# Editing a nanobody against a Spirochaetota thioredoxin-like protein

The target is a thioredoxin-like fold domain-containing protein from Spirochaetota, possibly just one domain of it. The binder is a nanobody (VHH) of 113 residues.

Target sequence: MKIEIIGYKDALQSSLYKAVKKAIIKKRIIAGIEIIPESKKPANYYHSATPALYINGTLICSGMVPQAAVLEDAL

Starting nanobody: EVQLVESGGGVVQPGGSLRLSCVASRITISSRAMAWYRQTPGNQRDWLATIFKSGVTVYADSVKGRFTVSRDNAKNTVYLQMNSLRPEDTALYYCRDQKRDYWGQGTLVTVSS

Modelled complex:
Amino acid sequence: MKIEIIGYKDALQSSLYKAVKKAIIKKRIIAGIEIIPESKKPANYYHSATPALYINGTLICSGMVPQAAVLEDAL
Amino acid sequence: EVQLVESGGGVVQPGGSLRLSCVASRITISSRAMAWYRQTPGNQRDWLATIFKSGVTVYADSVKGRFTVSRDNAKNTVYLQMNSLRPEDTALYYCRDQKRDYWGQGTLVTVSS
């Protein structure tokens, strides 16, 4: 499982990271979260706002922190 | 080849409503995260809303409370219900399978007074 957060170091990215971490722990998943600067995002990733959350190459959300149920569904 | 065909766009006055449709072929939409985007000339495509496999939905702040994404699995169709439309909602609207690097032709929505 590949979990990527793309964007800039700000408070919203930190909140997204914490929410994803909580969901990983609740689902008992062994996976790391990779923090990627916007300048190094993969060419085929399409998001218009940061932070952007990708799981296995799929955009989950952009510019927000989704509810726990959404994160648990995506994992 | 996967095909996504958007329709339902048109001209509407501010405060009006439209429902967009996205008919999919060669994929089963109920097994996918399906999303709506929009684009104005000279700008990148903006993410609006996603419906996940489970039926859970998320919305960008700019459309939350006004737009509703839904689907009809029997018709393999994703919908975007747009209410309380504003001139700034004028754009070309696309649906997308979030795992594919594919964009259809889109459907044009014009909101003008």
């Amino acid at each position: 499982m590949k979990i990527e957060i793309i964007g800039y170091k700000d408070a919203l990215q930190s909140s997204l990271y914490k929410a994803v971490k909580k969901a990983i722990i609740k689902k008992r998943i062994i996976a790391g979260i990779e923090i990627i600067p916007e300048s190094k995002k993969p060419a085929n990733y399409y998001h218009s706002a940061t932070p952007a959350l990708y799981i296995n190459g799929t955009l989950i959300c952009s510019g927000m922190v989704p509810q726990a149920a959404v994160l648990e569904d995506a994992l | 080849e996967v095909q996504l065909v958007e329709s339902g766009g048109g001209v509407v006055q501010p405060g009006g409503s439209l429902r967009l449709s996205c008919v999919a072929s060669r994929i089963t939409i109920s097994s996918r995260a399906m999303a709506w985007y929009r684009q104005t000339p000279g700008n990148q495509r903006d993410w609006l809303a996603t419906i996940f496999k489970s039926g859970v939905t998320v919305y960008a702040d700019s459309v939350k409370g006004r737009f509703t994404v839904s689907r009809d699995n029997a018709k393999n169709t994703v919908y975007l219900q747009m209410n309380s439309l504003r001139p700034e909602d004028t754009a070309l609207y696309y649906c997308r399978d979030q795992k594919r690097d594919y964009w259809g032709q889109g459907t044009l929505v014009t909101v003008s007074s």

The target site includes strand residues T58 to S62, loop residues N44, Y46, S48, G57, M64 and P66, and helix residues V70 and D73. Nanobody numbering is sequential and follows no antibody scheme.

All structures and outcomes here are computed predictions, and binding has not been measured. Each design is compared with the parent sequence, the best one so far. The first parent is the starting nanobody, which has no reliable placement on the target.

## 1. K99Y

The CDR3 edit K99Y is computed to be unfavorable. It trades a flexible, charged side chain for an aromatic ring, but neither version docks convincingly, so contacts cannot explain the result. The parent sequence stays.

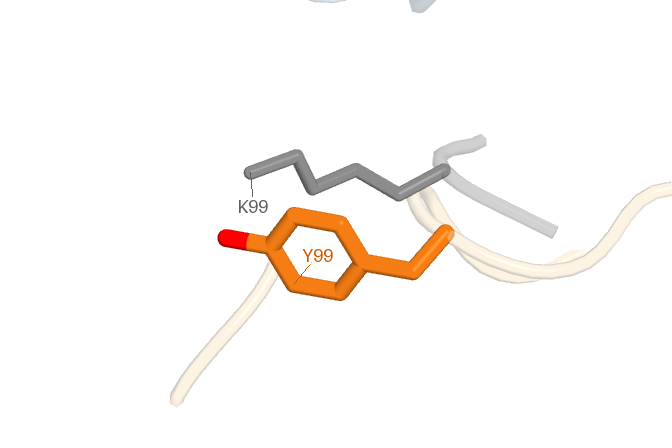
K99Y, with the old binder laid onto the new pose, the old side chain gray and the new one orange; target residues, blue in close-ups, are too distant to appear. Here and below, any dashes link polar atoms that lie close in one sampled model; the text follows the consensus of the predictions, so the two can differ.

## 2. V58Y

In CDR2, V58Y is computed to be unfavorable and is dropped. Tyrosine is much larger than valine and adds a polar hydroxyl, but the pose remains too uncertain to show whether either matters.

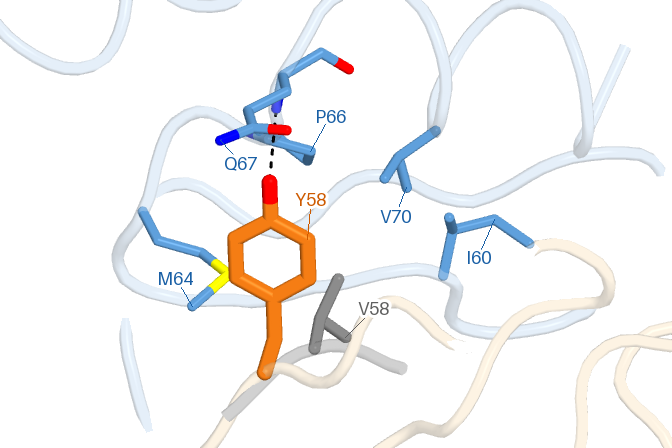
V58Y with target residues I60, M64, P66, Q67 and V70.

## 3. K99S

K99S is computed to be neutral, so the parent sequence stands. Shortening this CDR3 side chain and removing its charge leaves the nanobody's placement unresolved.

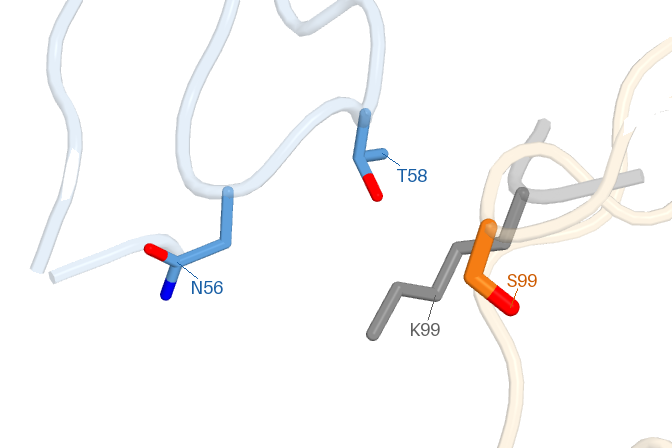
K99S beside target N56 and T58.

## 4. Y59F

Removing a hydroxyl from CDR2 with Y59F is computed to be favorable. The nanobody now adopts a credible pose, although F59 only grazes target M64. So little contact does not explain the gain, and the effect may be indirect. Y59F enters the parent sequence.

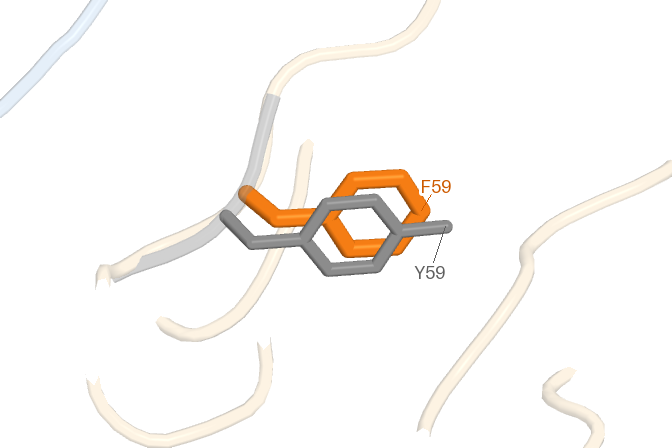
Y59F, with no target residue near enough to draw.

## 5. Q98L/K99Q

The CDR3 pair Q98L/K99Q is computed to be strongly unfavorable. In the parent sequence, Q98 rests against target L59 and hydrogen-bonds to its backbone, while K99 lies against target T58. The variant has no dependable pose. Disturbing this hold on the strand is a plausible cause, but the two edits cannot be separated, and neither is kept.

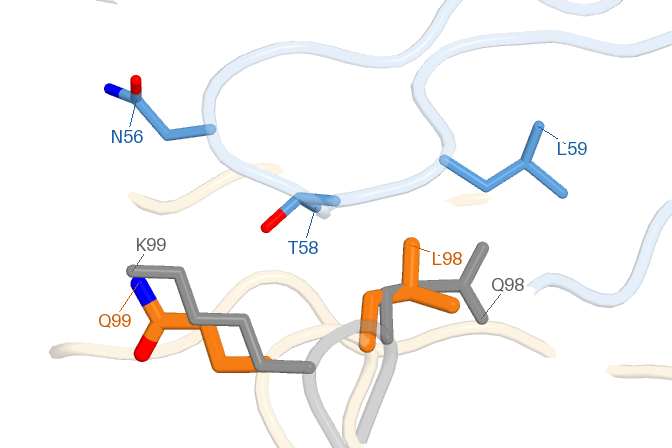
Q98L/K99Q laid onto the earlier pose, with target N56, T58 and L59.

## 6. V58L/K99T

Together, V58L/K99T, in CDR2 and CDR3, are computed to be strongly favorable. Binder V58 touches target M64 and V70, and the longer leucine also reaches C61 and P66, apparently filling this nonpolar patch better.

In CDR3, T99 hydrogen-bonds to target T58, where lysine only made a packing contact. Binder R96 also gains contact with target Y46 and a hydrogen bond to its backbone. This design alone cannot divide the credit, and both edits are carried forward.

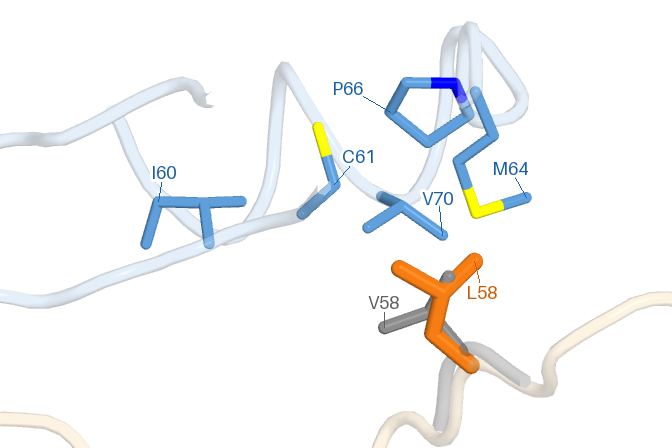
V58L among target I60, C61, M64, P66 and V70.

## 7. L58V/F59Y

Restoring the original CDR2 with L58V/F59Y is computed to be strongly unfavorable. Valine retains only target M64 from leucine's patch, while binder residue 59 skims M64 in either form. Binder W47 gains target S62, but R96 loses target Y46 and Q98 loses its backbone hydrogen bond with target L59. A change in CDR2 thus seems to loosen CDR3 as well. The parent sequence keeps L58 and F59.

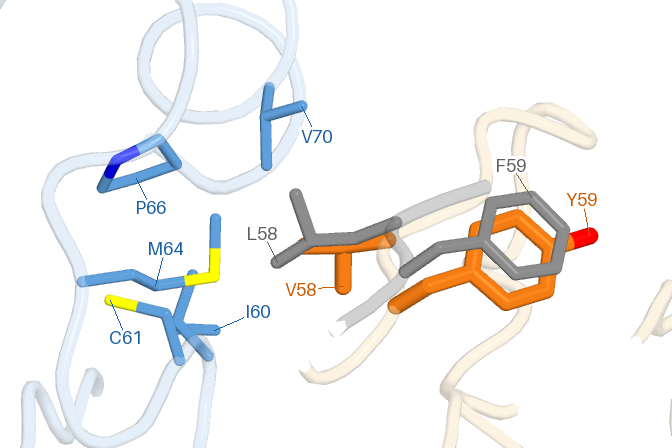
L58V/F59Y with target I60, C61, M64, P66 and V70.

## 8. D101P

D101P, late in CDR3, is computed to be favorable and joins the parent sequence. Both side chains merely brush target N44. Binder T99 exchanges its hydrogen bond to target T58 for packing, and R96 loses its packing against target Y46. These shifts do not clearly explain the gain. Proline may restrain the loop, or removing the negative charge may help.

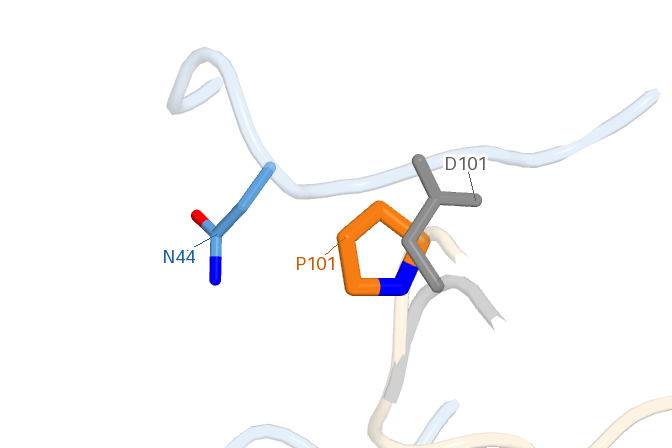
D101P near target N44.

## 9. L58F

Placing a ring in CDR2 with L58F is computed to be strongly unfavorable. Phenylalanine still meets target M64, P66 and V70 but loses C61. Both side chains are hydrophobic, so shape is the likely issue: a flat, rigid ring may not settle where branched leucine does. Leucine stays.

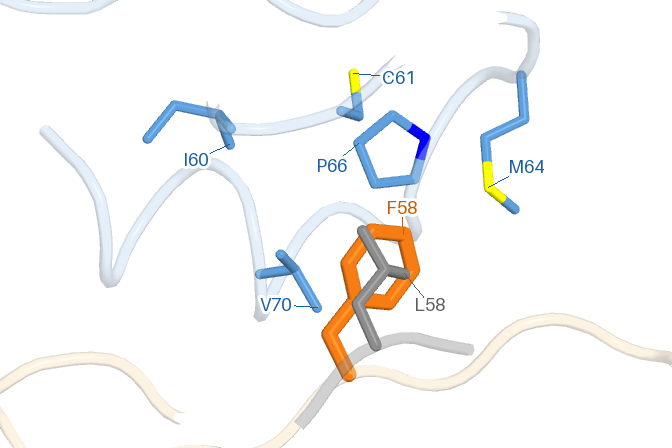
L58F amid target I60, C61, M64, P66 and V70.

## 10. Q98M

Q98M in CDR3 is computed to be strongly unfavorable and is discarded. Methionine preserves both the packing and the backbone-to-backbone hydrogen bond with target L59, so local contacts do not explain the penalty. Elsewhere, binder Y37 loses target Y46 and binder T99 loses target T58, suggesting that glutamine's polar amide helps position the wider interface.

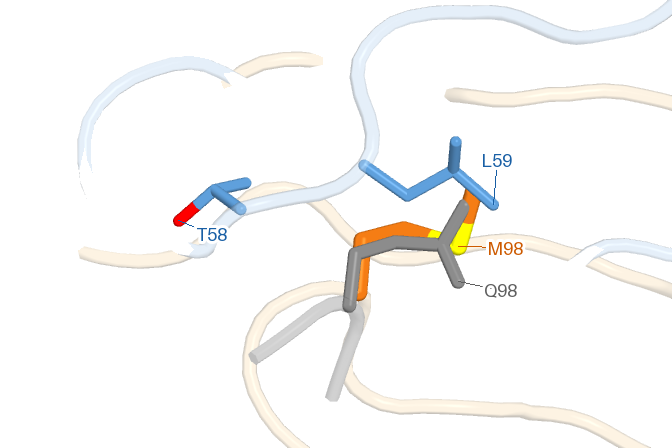
Q98M beside target T58 and L59.

## 11. R96K

The conservative CDR3 edit R96K is computed to be neutral. Arginine hydrogen-bonds to the backbone of target Y46, whereas lysine hardly reaches that residue. The bond therefore appears dispensable, at least when the positive charge remains. The parent sequence retains R96.

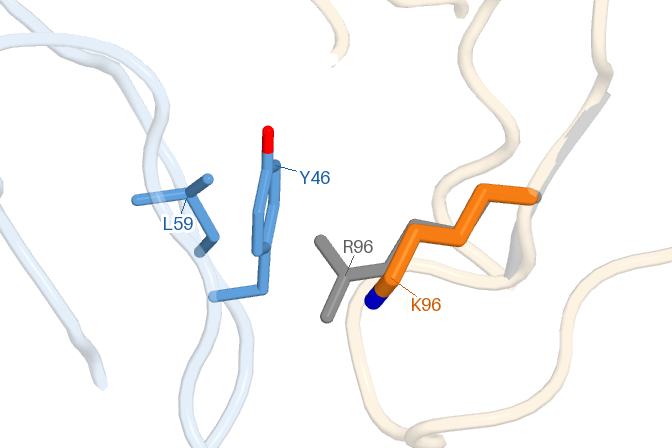
R96K with target Y46 and L59.

## 12. R96I/T99Y

Combined in CDR3, R96I/T99Y are computed to be strongly unfavorable. The parent's R96 bonds to the backbone of target Y46 and its T99 rests on target T58, but the variant cannot be placed reliably. Tyrosine at binder position 99 is also unfavorable in design 1, though losing the long, charged R96 could contribute too. Neither edit is kept.

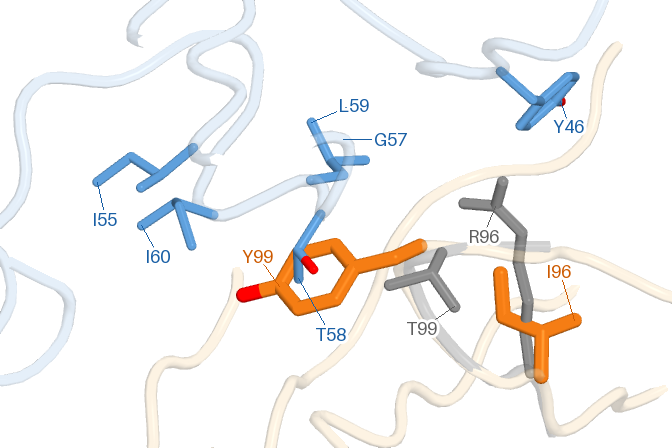
R96I/T99Y laid onto the earlier pose, with target Y46, I55 and G57 to I60.

## 13. Q98F

Q98F is computed to be strongly unfavorable, and glutamine stays. The parent's CDR3 packing and backbone bond with target L59 give way to an uncertain pose. As with methionine, a hydrophobic side chain seems a poor substitute here, even next to a target leucine.

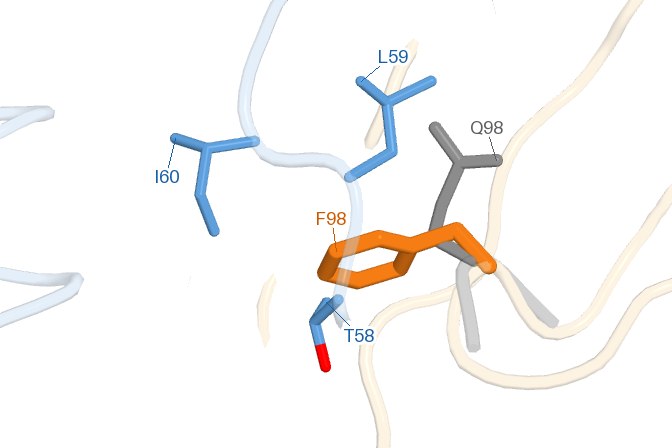
Q98F laid onto the earlier pose, with target T58, L59 and I60.

## 14. L58R

Introducing a charge into CDR2 through L58R is computed to be strongly unfavorable. Leucine nestles against target C61, M64, P66 and V70, while the arginine variant finds no convincing placement. This nonpolar patch probably offers little to repay stripping water from a large charged group. The parent sequence is unchanged.

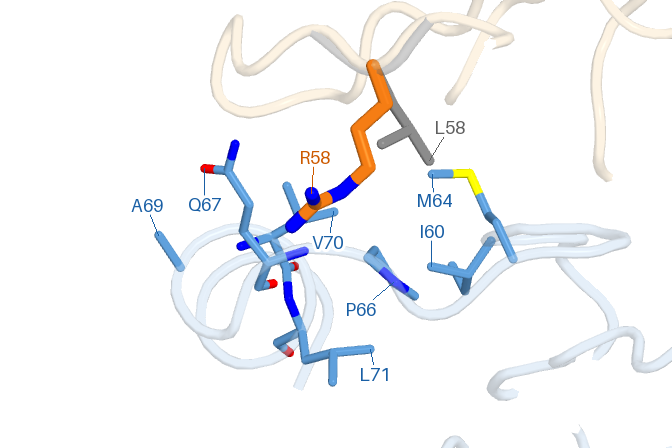
L58R laid onto the earlier pose, with target residues including I60, M64, P66 and V70.

## 15. T99K

Returning lysine to CDR3 with T99K is computed to be neutral, so T99 remains. Lysine maintains contact with target T58 and adds a hydrogen bond to the backbone of target N56, without net benefit. This suggests that V58L supplies most of the gain in design 6, although the comparison now includes D101P.

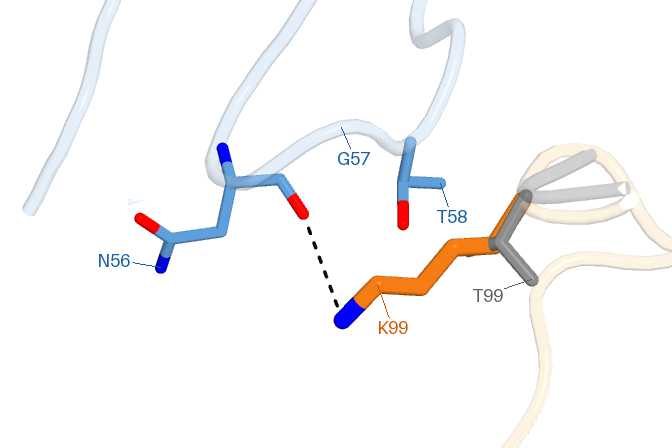
T99K near target N56, G57 and T58.

## 16. P101N

P101N in CDR3 is computed to make little difference, and proline is retained. Asparagine brushes target Y46 as well as N44. Binder R96 regains its packing against target Y46, and T99 switches back to hydrogen bonding with target T58. Since asparagine resembles an uncharged aspartate, the gain in design 8 more likely reflects charge removal than proline's rigidity.

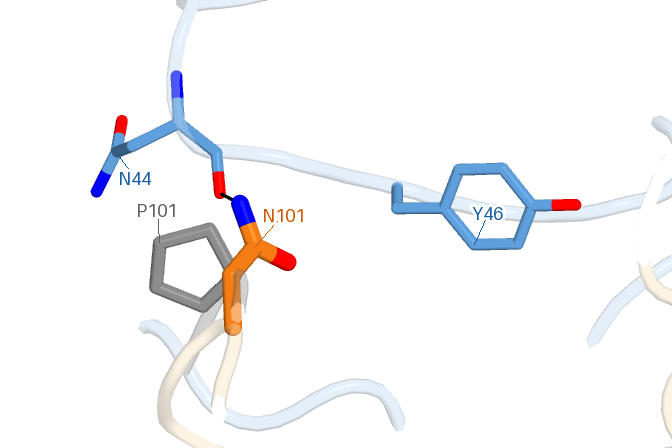
P101N with target N44 and Y46.

## 17. F52I

The CDR2 edit F52I is computed to be strongly unfavorable and is not kept. Phenylalanine spans target I60 and V70, whereas isoleucine touches A74 instead. Binder S54 loses its hydrogen bond to target D73, and binder L58 loses target C61 and M64. New contacts from binder W47 to target C61 and S62, and a bond from binder T50 to the backbone of target I60, do not compensate. The ring appears to keep CDR2 aligned.

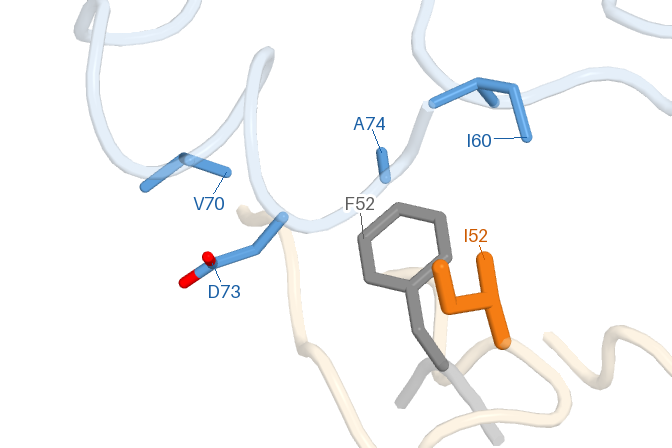
F52I with target I60, V70, D73 and A74.

## The final design and what the target favors

The best sequence is design 8, carrying V58L/Y59F/K99T/D101P. Relative to the start, it is computed to be strongly favorable, and its interface is predicted with confidence.

Final nanobody: EVQLVESGGGVVQPGGSLRLSCVASRITISSRAMAWYRQTPGNQRDWLATIFKSGVTLFADSVKGRFTVSRDNAKNTVYLQMNSLRPEDTALYYCRDQTRPYWGQGTLVTVSS

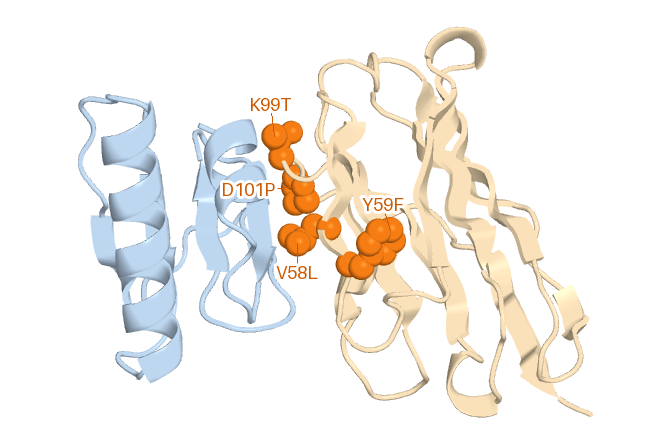
The final complex, with the target pale blue, the binder pale orange and side chains that differ from the start as orange spheres.

In CDR2, the predictions favor precisely shaped hydrophobic side chains. Binder L58 covers target C61, M64, P66 and V70, while aromatic F52 bridges target I60 and V70. Alongside them, binder S54 hydrogen-bonds to target D73 and binder V56 rests against it. Phenylalanine is preferred to tyrosine at binder position 59, despite minimal contact.

In CDR3, they favor glutamine at position 98, whose backbone pairs with target L59. Neighboring binder positions are more tolerant: arginine or lysine at 96, threonine or lysine at 99, and uncharged proline or asparagine at 101.

The framework also contributes to the modelled interface, though no edit tests it. Binder Y37, R45 and W103 gather around target Y46, while binder Q44 and the W47 backbone hydrogen-bond with target S48.

The predictions argue against smaller, aromatic or positively charged replacements for binder L58, hydrophobic replacements for Q98, isoleucine at 52, tyrosine at 99 and aspartate at 101.